Q: What is the target, and where does the binder sit on it?

A: It is a type II toxin-antitoxin system toxin of the RelE/ParE family, from Dyadobacter. The binder, a nanobody, sits against a helical surface that mixes hydrophobic, polar and charged side chains. All structures and binding outcomes here are computed predictions rather than measurements.

Q: Here are the sequences, each numbered sequentially rather than by an antibody scheme.

Target: MARINWSEEARQDLDTIFLRLNSESLSYSKKWINDVFSKIELLEKFPNMGRTVPETRLTSIREILVGKYRVIYNVAKNNVIEIMAIRHSLRPLSEF

Starting binder: DVQLVESGGGLVQAGGSLRLSCAASGFTVIDYIMYWGRQAPGKGREWVSGILRKRDFAAYASSVKGRFTISRDNAKNTLYLQMNNLKPEDTALYYCARLTLSIKNGVTFYWGQGTQVTVSS

Predicted structure:
Amino acid sequence: MARINWSEEARQDLDTIFLRLNSESLSYSKKWINDVFSKIELLEKFPNMGRTVPETRLTSIREILVGKYRVIYNVAKNNVIEIMAIRHSLRPLSEF
Amino acid sequence: DVQLVESGGGLVQAGGSLRLSCAASGFTVIDYIMYWGRQAPGKGREWVSGILRKRDFAAYASSVKGRFTISRDNAKNTLYLQMNNLKPEDTALYYCARLTLSIKNGVTFYWGQGTQVTVSS
């Protein structure tokens, strides 16, 4: 099973999105967090389950959707998955 | 031993102001997402405000936005809630909390005991 490593940027994204969602609904923000973590746990077994991110042109950079957000990750060497960023699905990855 | 002790509540007339304090021990407040919540009689606990760990980004419930300000003093390891233009509907028991987001446990809160705020007309 792959090991999950969070970048500082992705961790800050997670916290920021949670707090913003919480301003509308604590119950939804908690559900969203649980859904994020559940899908991240699946990546341990299925590193390539996410779709490639076309703008990167790299097969190792992938994304999964949780609600309206893209969780961007890299399938790295040594069986490591790096969670790189979380972005709103309508926001382009111009600086990825 | 994690401990959160709220203070600064009291009786105040509508339009007035109060500043709540939450003294923390057993952990460092800047390392956590910190919350204020409140519970009015006969109602469930309502989120009021939160502040990100290591950053001054804060968010507010729509009912208090523009009137309340969350902040922290890292030297005193203390969280604050400045409440201005208080209304009778702000009457509640106010709690601070430490928040943890983790894969193992999801969203976990550690709540203090609370401080009463009563706003009279």
């Amino acid at each position: 099973m792959a090991r999950i490593n969070w970048s500082e940027e992705a961790r800050q994204d997670l916290d920021t999105i949670f707090l913003r969602l919480n301003s509308e609904s604590l119950s939804y923000s908690k559900k969203w967090i649980n859904d994020v973590f559940s899908k991240i746990e699946l990546l341990e077994k299925f590193p390539n389950m996410g779709r490639t991110v076309p703008e990167t042109r790299l097969t190792s950079i992938r994304e999964i959707l949780v609600g309206k957000y893209r969780v961007i990750y890299n399938v790295a060497k040594n069986n490591v998955i790096e969670i790189m960023a979380i972005r709103h699905s309508l926001r382009p990855l111009s600086e990825f | 031993d994690v401990q959160l002790v709220e203070s600064g509540g009291g009786l105040v007339q509508a339009g007035g102001s109060l500043r709540l304090s939450c003294a923390a021990s057993g952990f460092t407040v800047i390392d956590y997402i910190m919350y204020w919540g409140r519970q009015a009689p006969g109602k469930g606990r309502e989120w009021v405000s939160g502040i990100l760990r290591k950053r001054d980004f804060a968010a507010y419930a729509s009912s208090v936005k523009g009137r309340f300000t969350i902040s922290r003093d890292n030297a005193k390891n203390t969280l604050y809630l400045q409440m201005n233009n208080l209304k009778p509907e702000d009457t509640a028991l106010y709690y601070c909390a430490r928040l943890t987001l983790s894969i193992k446990n999801g969203v976990t809160f550690y709540w203090g005991q609370g401080t009463q705020v009563t706003v009279s007309s």

The starting binder is the incumbent until a candidate beats it. Its Leu52, in CDR2, rests against target Asp15, Thr16 and Leu19. Does L52Y give the target a stronger partner?

A: No, a weaker one is predicted. The candidate has no reliable bound arrangement, so its contacts are unknown. Tyrosine's ring may be too bulky this close to the helix.

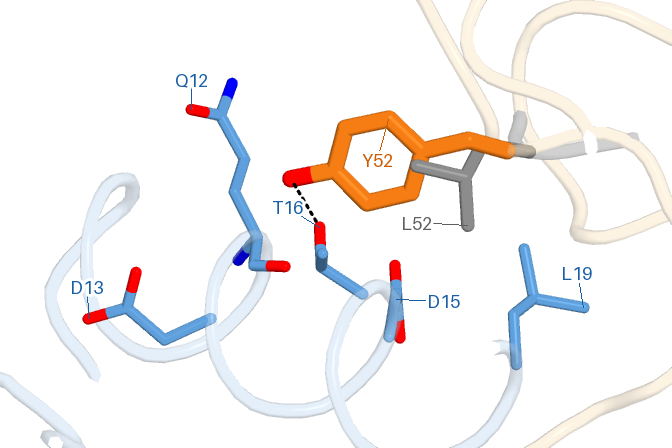
L52Y near target Gln12, Asp15, Thr16 and Leu19, with the old side chain gray, the new one orange and target residues blue. Each close-up shows one of several predicted models, with close polar atoms joined by dashes; the discussion ignores those that don't recur across predictions.

Q: Arg55 in CDR2 lies against target Gln12. What is the effect of R55T on binding?

A: Neutral, as modelled. Threonine only grazes Gln12, suggesting that the longer side chain's contact contributes little. Arginine stays.

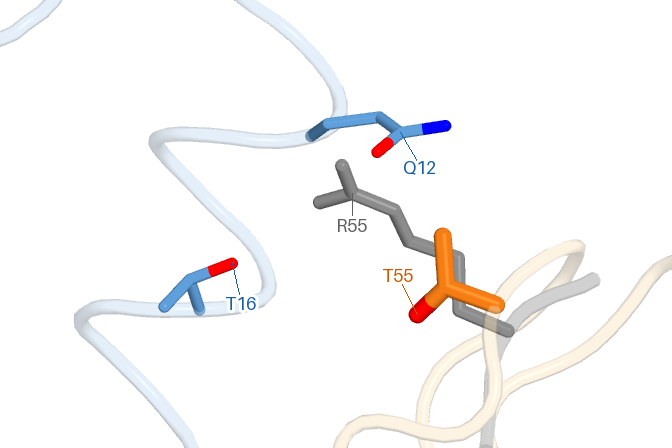
R55T beside target Gln12 and Thr16.

Q: Leu101 in CDR3 contacts target Phe18 and makes a backbone hydrogen bond to target Arg11. Up, down or flat: how does L101V affect binding?

A: Down, in the prediction, and the binder's placement becomes uncertain. Valine is also hydrophobic, but it is shorter and branches next to the backbone, so it may not reach the same surface.

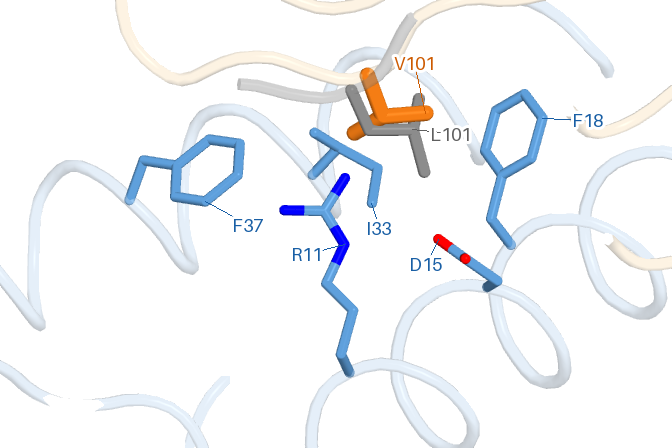
L101V with target Arg11, Phe18, Ile33 and Phe37.

Q: Ile103 in CDR3 touches target Phe37 and Glu41. Is I103F worth it?

A: Not for binding; no change is expected. Phenylalanine keeps Phe37 and exchanges Glu41 for target Ile40, apparently an even trade. The incumbent stands.

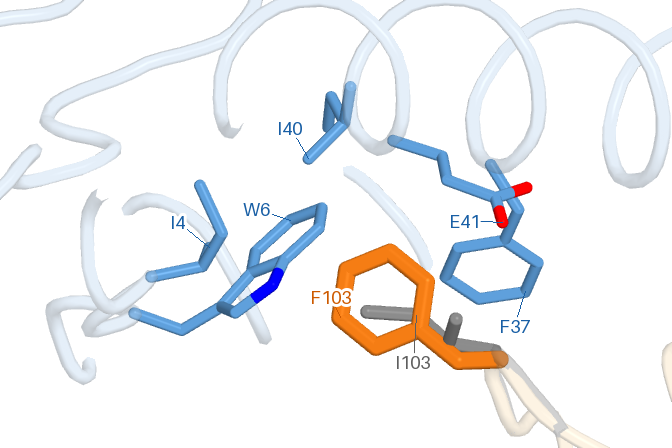
I103F with target Phe37, Ile40 and Glu41.

Q: Ser102 in CDR3 just brushes target Phe37. Would S102Y make a stronger partner than the incumbent?

A: No, the prediction is a weaker one, without a dependable picture of the complex. A large ring in place of a small serine might crowd the interface or disturb the loop.

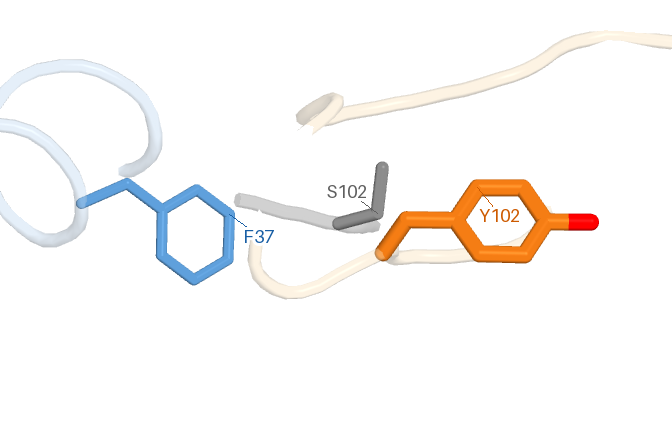
S102Y beside target Phe37.

Q: Leu99 in CDR3 presses against target Phe18. What is the effect of L99V?

A: Positive, by prediction. Valine hardly reaches Phe18, but binder Leu101 gains contact with target Leu14. The shorter side chain may let the neighboring part of the loop settle more snugly. L99V is carried forward in the new incumbent.

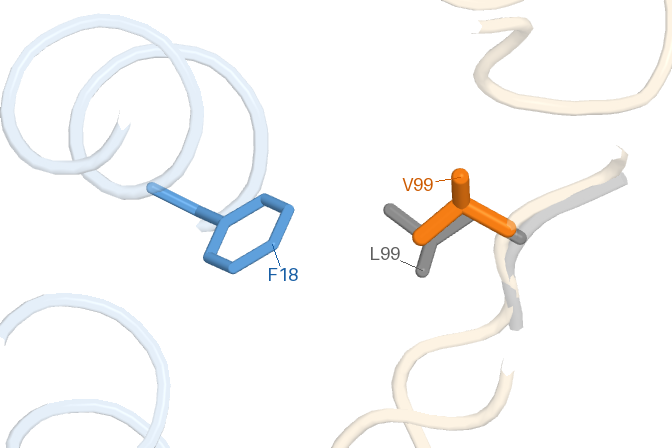
L99V beside target Phe18.

Q: With Val99 in place, binder Leu52 still contacts target Asp15, Thr16 and Leu19. Is binding up, down or flat with L52Y on this background?

A: Far down, as computed, and no credible complex emerges. The change in CDR3 presumably makes no room for a ring in CDR2.

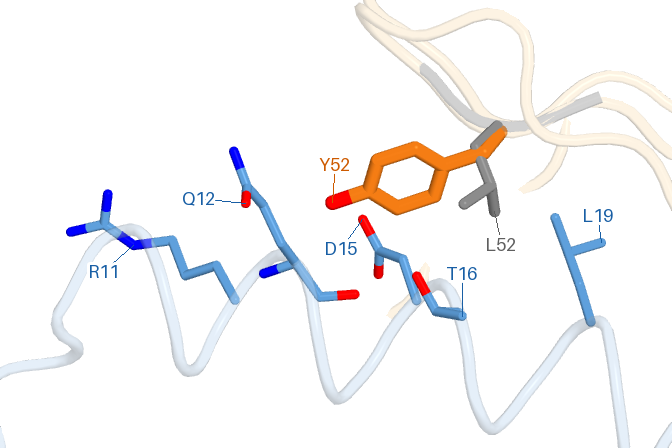
L52Y with target Arg11, Gln12, Asp15, Thr16 and Leu19.

Q: Binder Leu101 now touches target Leu14 and Phe18 and keeps its backbone bond to Arg11. Is L101D worthwhile?

A: Probably not; binding is predicted to fall steeply. The new contacts cannot be assigned, but burying aspartate's charge against hydrophobic residues is probably costly. Together with the valine result, this suggests that both leucine's reach and its nonpolar character matter.

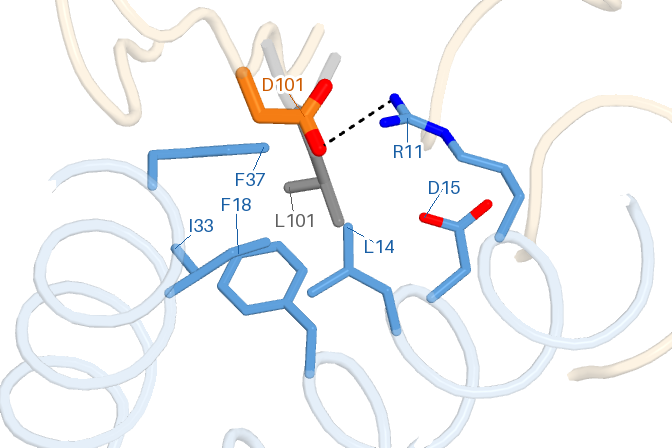
L101D with target Arg11, Leu14, Phe18, Ile33 and Phe37.

Q: Asp56 in CDR2 has no consistent contact with the target. Does D56N yield a stronger partner?

A: No, an equivalent one is expected. Asparagine makes no lasting contact either, so the charge here seems unimportant to the interface. Aspartate is retained.

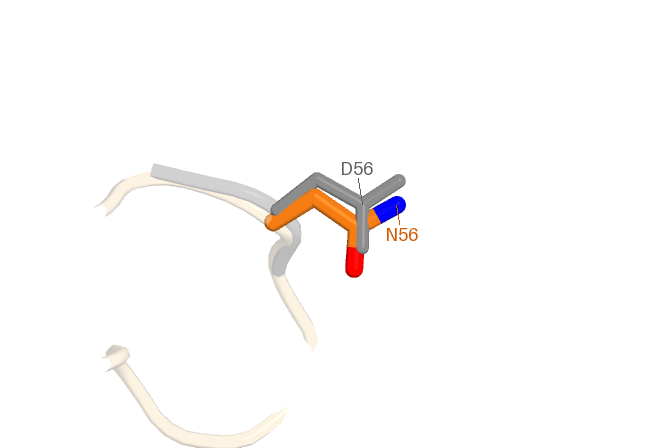
D56N, with no target residue near enough to draw.

Q: Tyr35 in CDR1 lies against target Phe18, Leu19 and Asn22, and hydrogen-bonds to Asn22. A verdict on the effect of Y35L?

A: Negative, in the model. Leucine only skims Leu19 and Asn22. It has neither the broad ring nor the hydroxyl, and the lost packing and hydrogen bond may both contribute.

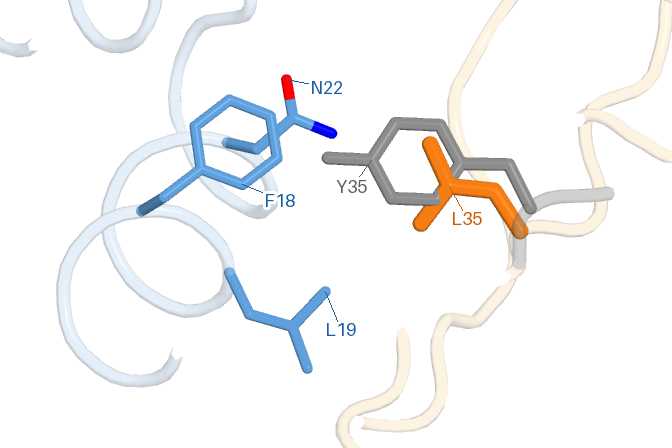
Y35L with target Phe18, Leu19 and Asn22.

Q: Ile33 in the binder's CDR1 rests on target Asp15. Up, down or flat for I33N?

A: Predicted binding goes down. Asparagine keeps the contact and adds a hydrogen bond to Asp15. Elsewhere, binder Trp47 gains target Leu19 and binder Arg53 forms a salt bridge with target Glu8, while binder Val107 loses target Lys30. These contacts do not readily explain the decline. Perhaps the new bond fails to repay the cost of stripping water from the amide.

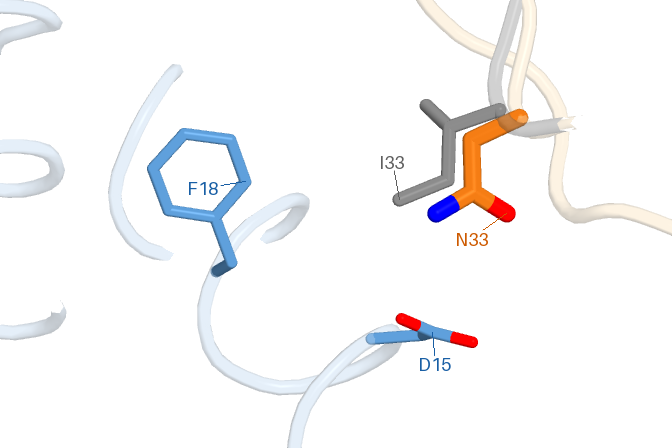
I33N beside target Asp15 and Phe18.

Q: Gly50 in CDR2 makes only glancing contact with target Leu19. Is G50F worth a try?

A: Probably not; a large loss of binding is predicted, with no trustworthy placement of the binder. Glycine has no side chain, and there may simply be no space here for a phenyl ring.

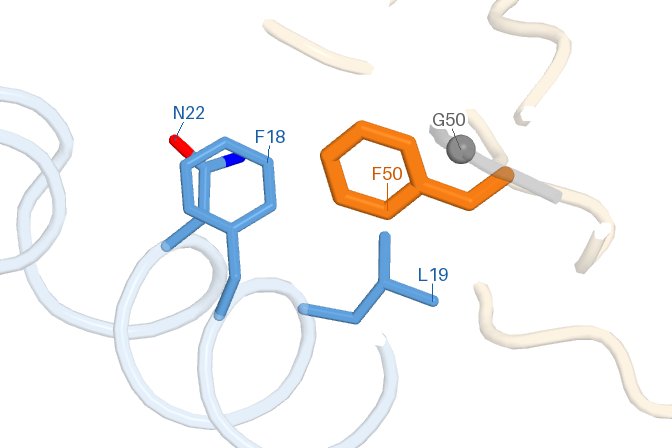
G50F with target Phe18, Leu19 and Asn22.

Q: Back to binder Leu52, against target Asp15, Thr16 and Leu19. Does L52A give the target a stronger partner?

A: Yes, a stronger one is predicted. Alanine only brushes Asp15 and Leu19, but binder Ile33 now reaches target Phe18, and binder Arg53 adds packing and a backbone hydrogen bond with Asp15. Binder Tyr35 loses its packing against target Asn22, and binder Leu101 its backbone bond to target Arg11. A small residue may let CDR2 approach the helix more closely, which also fits tyrosine's poor showing. L52A joins L99V in the incumbent.

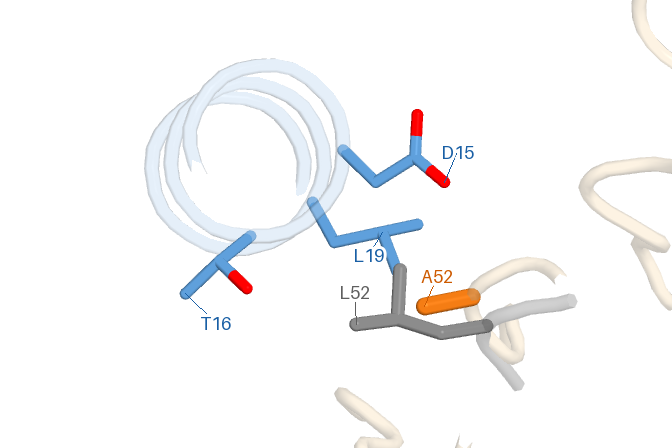
L52A with target Asp15, Thr16 and Leu19.

Q: Phe57 in CDR2 covers target Thr16, Leu19 and Arg20. What does F57V do to binding?

A: Negative, as computed. Valine retains only Thr16. Binder Ala52 settles against target Asp15, but binder Arg55 loses a hydrogen bond to Thr16. The ring's breadth is probably needed to span this stretch of helix.

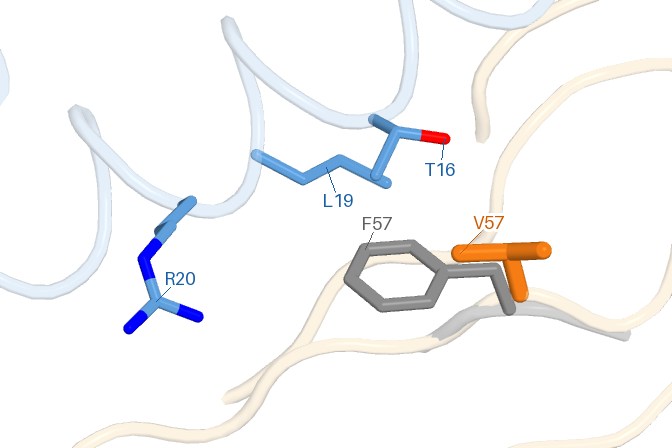
F57V with target Thr16, Leu19 and Arg20.

Q: Val107 in CDR3 nestles among target Phe18, Lys30 and Ile33. Does V107S send binding up, down or leave it flat?

A: Down, the prediction says. Serine keeps only Phe18, and binder Ile33 loses its own contact with that ring, although binder Arg55 gains a hydrogen bond to target Gln12. A small polar group likely fills this largely nonpolar spot poorly.

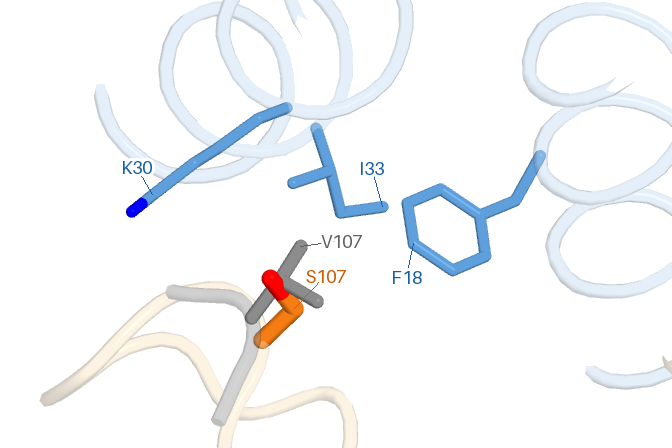
V107S with target Phe18, Lys30 and Ile33.

Q: In the incumbent, Arg55 touches target Gln12 and hydrogen-bonds to target Thr16. Is R55G worth making?

A: Not for binding, which is expected to hold level. Glycine has no persistent contact, while binder Ala52 gains one with target Asp15. As with threonine, the arginine side chain looks dispensable, but the substitution is not adopted.

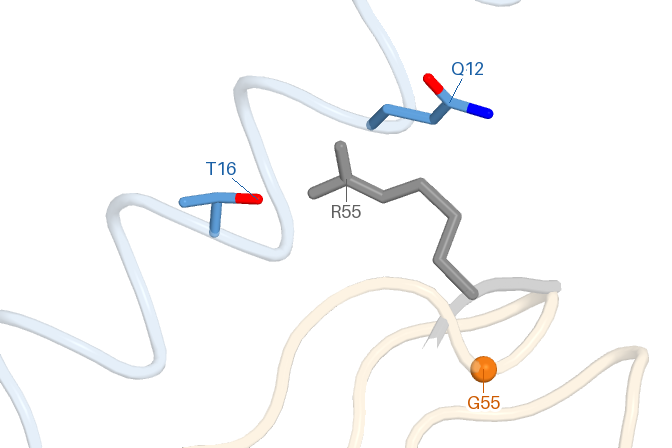
R55G beside target Gln12 and Thr16.

Q: Arg53 in CDR2 engages target Asp15 through packing, a salt bridge and a backbone hydrogen bond, and sits near the like charge of target Arg11. Is the R53N candidate a stronger partner?

A: No, it is modelled as equivalent. Asparagine hydrogen-bonds to Asp15, and binder Tyr35 gains target Leu19. Binder Arg55 trades its bond to target Thr16 for bonds to Gln12 and the backbone of Glu9. Relief from repulsion may offset the lost salt bridge. Arg53 remains.

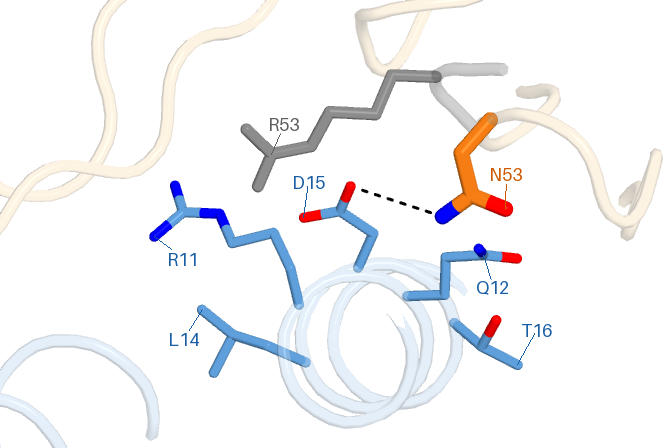
R53N with target Arg11, Gln12, Asp15 and Thr16.

Q: Phe109 in CDR3 lightly touches target Lys30. What is the effect of F109E?

A: Positive, and the predicted gain is large. Glutamate forms a salt bridge with Lys30, and binder Ala52 comes against target Asp15. Pairing opposite charges probably offers much more than the ring's marginal contact does. This candidate becomes the incumbent.

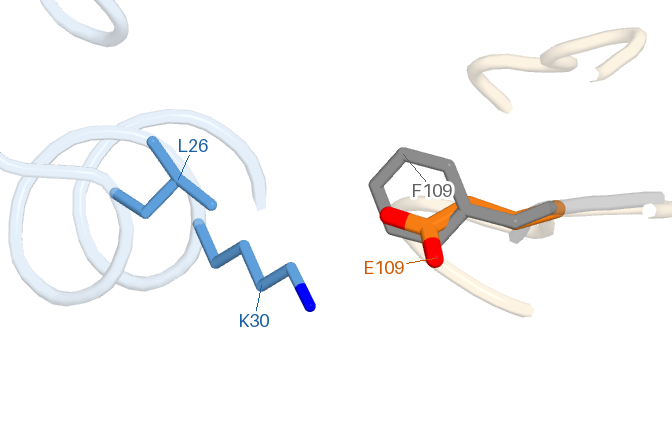
F109E beside target Leu26 and Lys30.

Q: Binder Ile103 still meets target Phe37 and Glu41. Up, down or flat with I103P?

A: Flat, by prediction, so isoleucine stays. Proline holds Phe37 and gives up Glu41. All three residues compared here touch Phe37, which may be all this position needs to do.

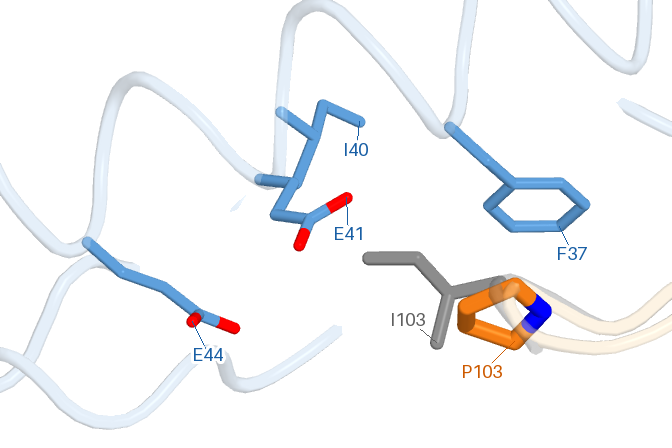
I103P with target Phe37, Ile40, Glu41 and Glu44.

Q: Which design comes out best overall?

A: The one carrying L52A, L99V and F109E. It is predicted to bind far better than the starting nanobody, and its interface is modelled with confidence.

Its sequence: DVQLVESGGGLVQAGGSLRLSCAASGFTVIDYIMYWGRQAPGKGREWVSGIARKRDFAAYASSVKGRFTISRDNAKNTLYLQMNNLKPEDTALYYCARVTLSIKNGVTEYWGQGTQVTVSS

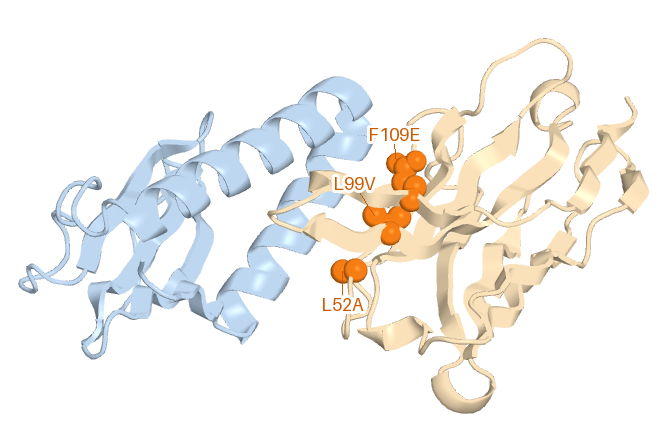
The whole final complex, with the target pale blue, the binder pale orange and the side chains changed by L52A, L99V and F109E as orange spheres.

Q: So what does this target want from a binder?

A: The predictions favor hydrophobic cover around target Phe18, supplied by binder Ile33, Tyr35, Leu101 and Val107. Leu101 also reaches target Leu14, Ile33 and Phe37 in the best design. Aromatic rings are preferred to the smaller replacements at binder positions 35 and 57: tyrosine hydrogen-bonds to target Asn22, and phenylalanine spans target Thr16, Leu19 and Arg20. Framework Trp47 adds contacts with target Asn22, Ser23 and Leu26, though no substitution tests them.

Around that core, they favor an acidic side chain at binder position 109, facing target Lys30, and compact residues at 52 and 99, where alanine and valine seem to help their neighbors fit. Binder positions 53, 55, 56 and 103 tolerate the alternatives considered without gaining from them. The changes to avoid in the binder are large rings at 50, 52 or 102, shorter side chains at 35, 57 or 101, and polar or charged replacements for the hydrophobic residues at 33, 101 and 107.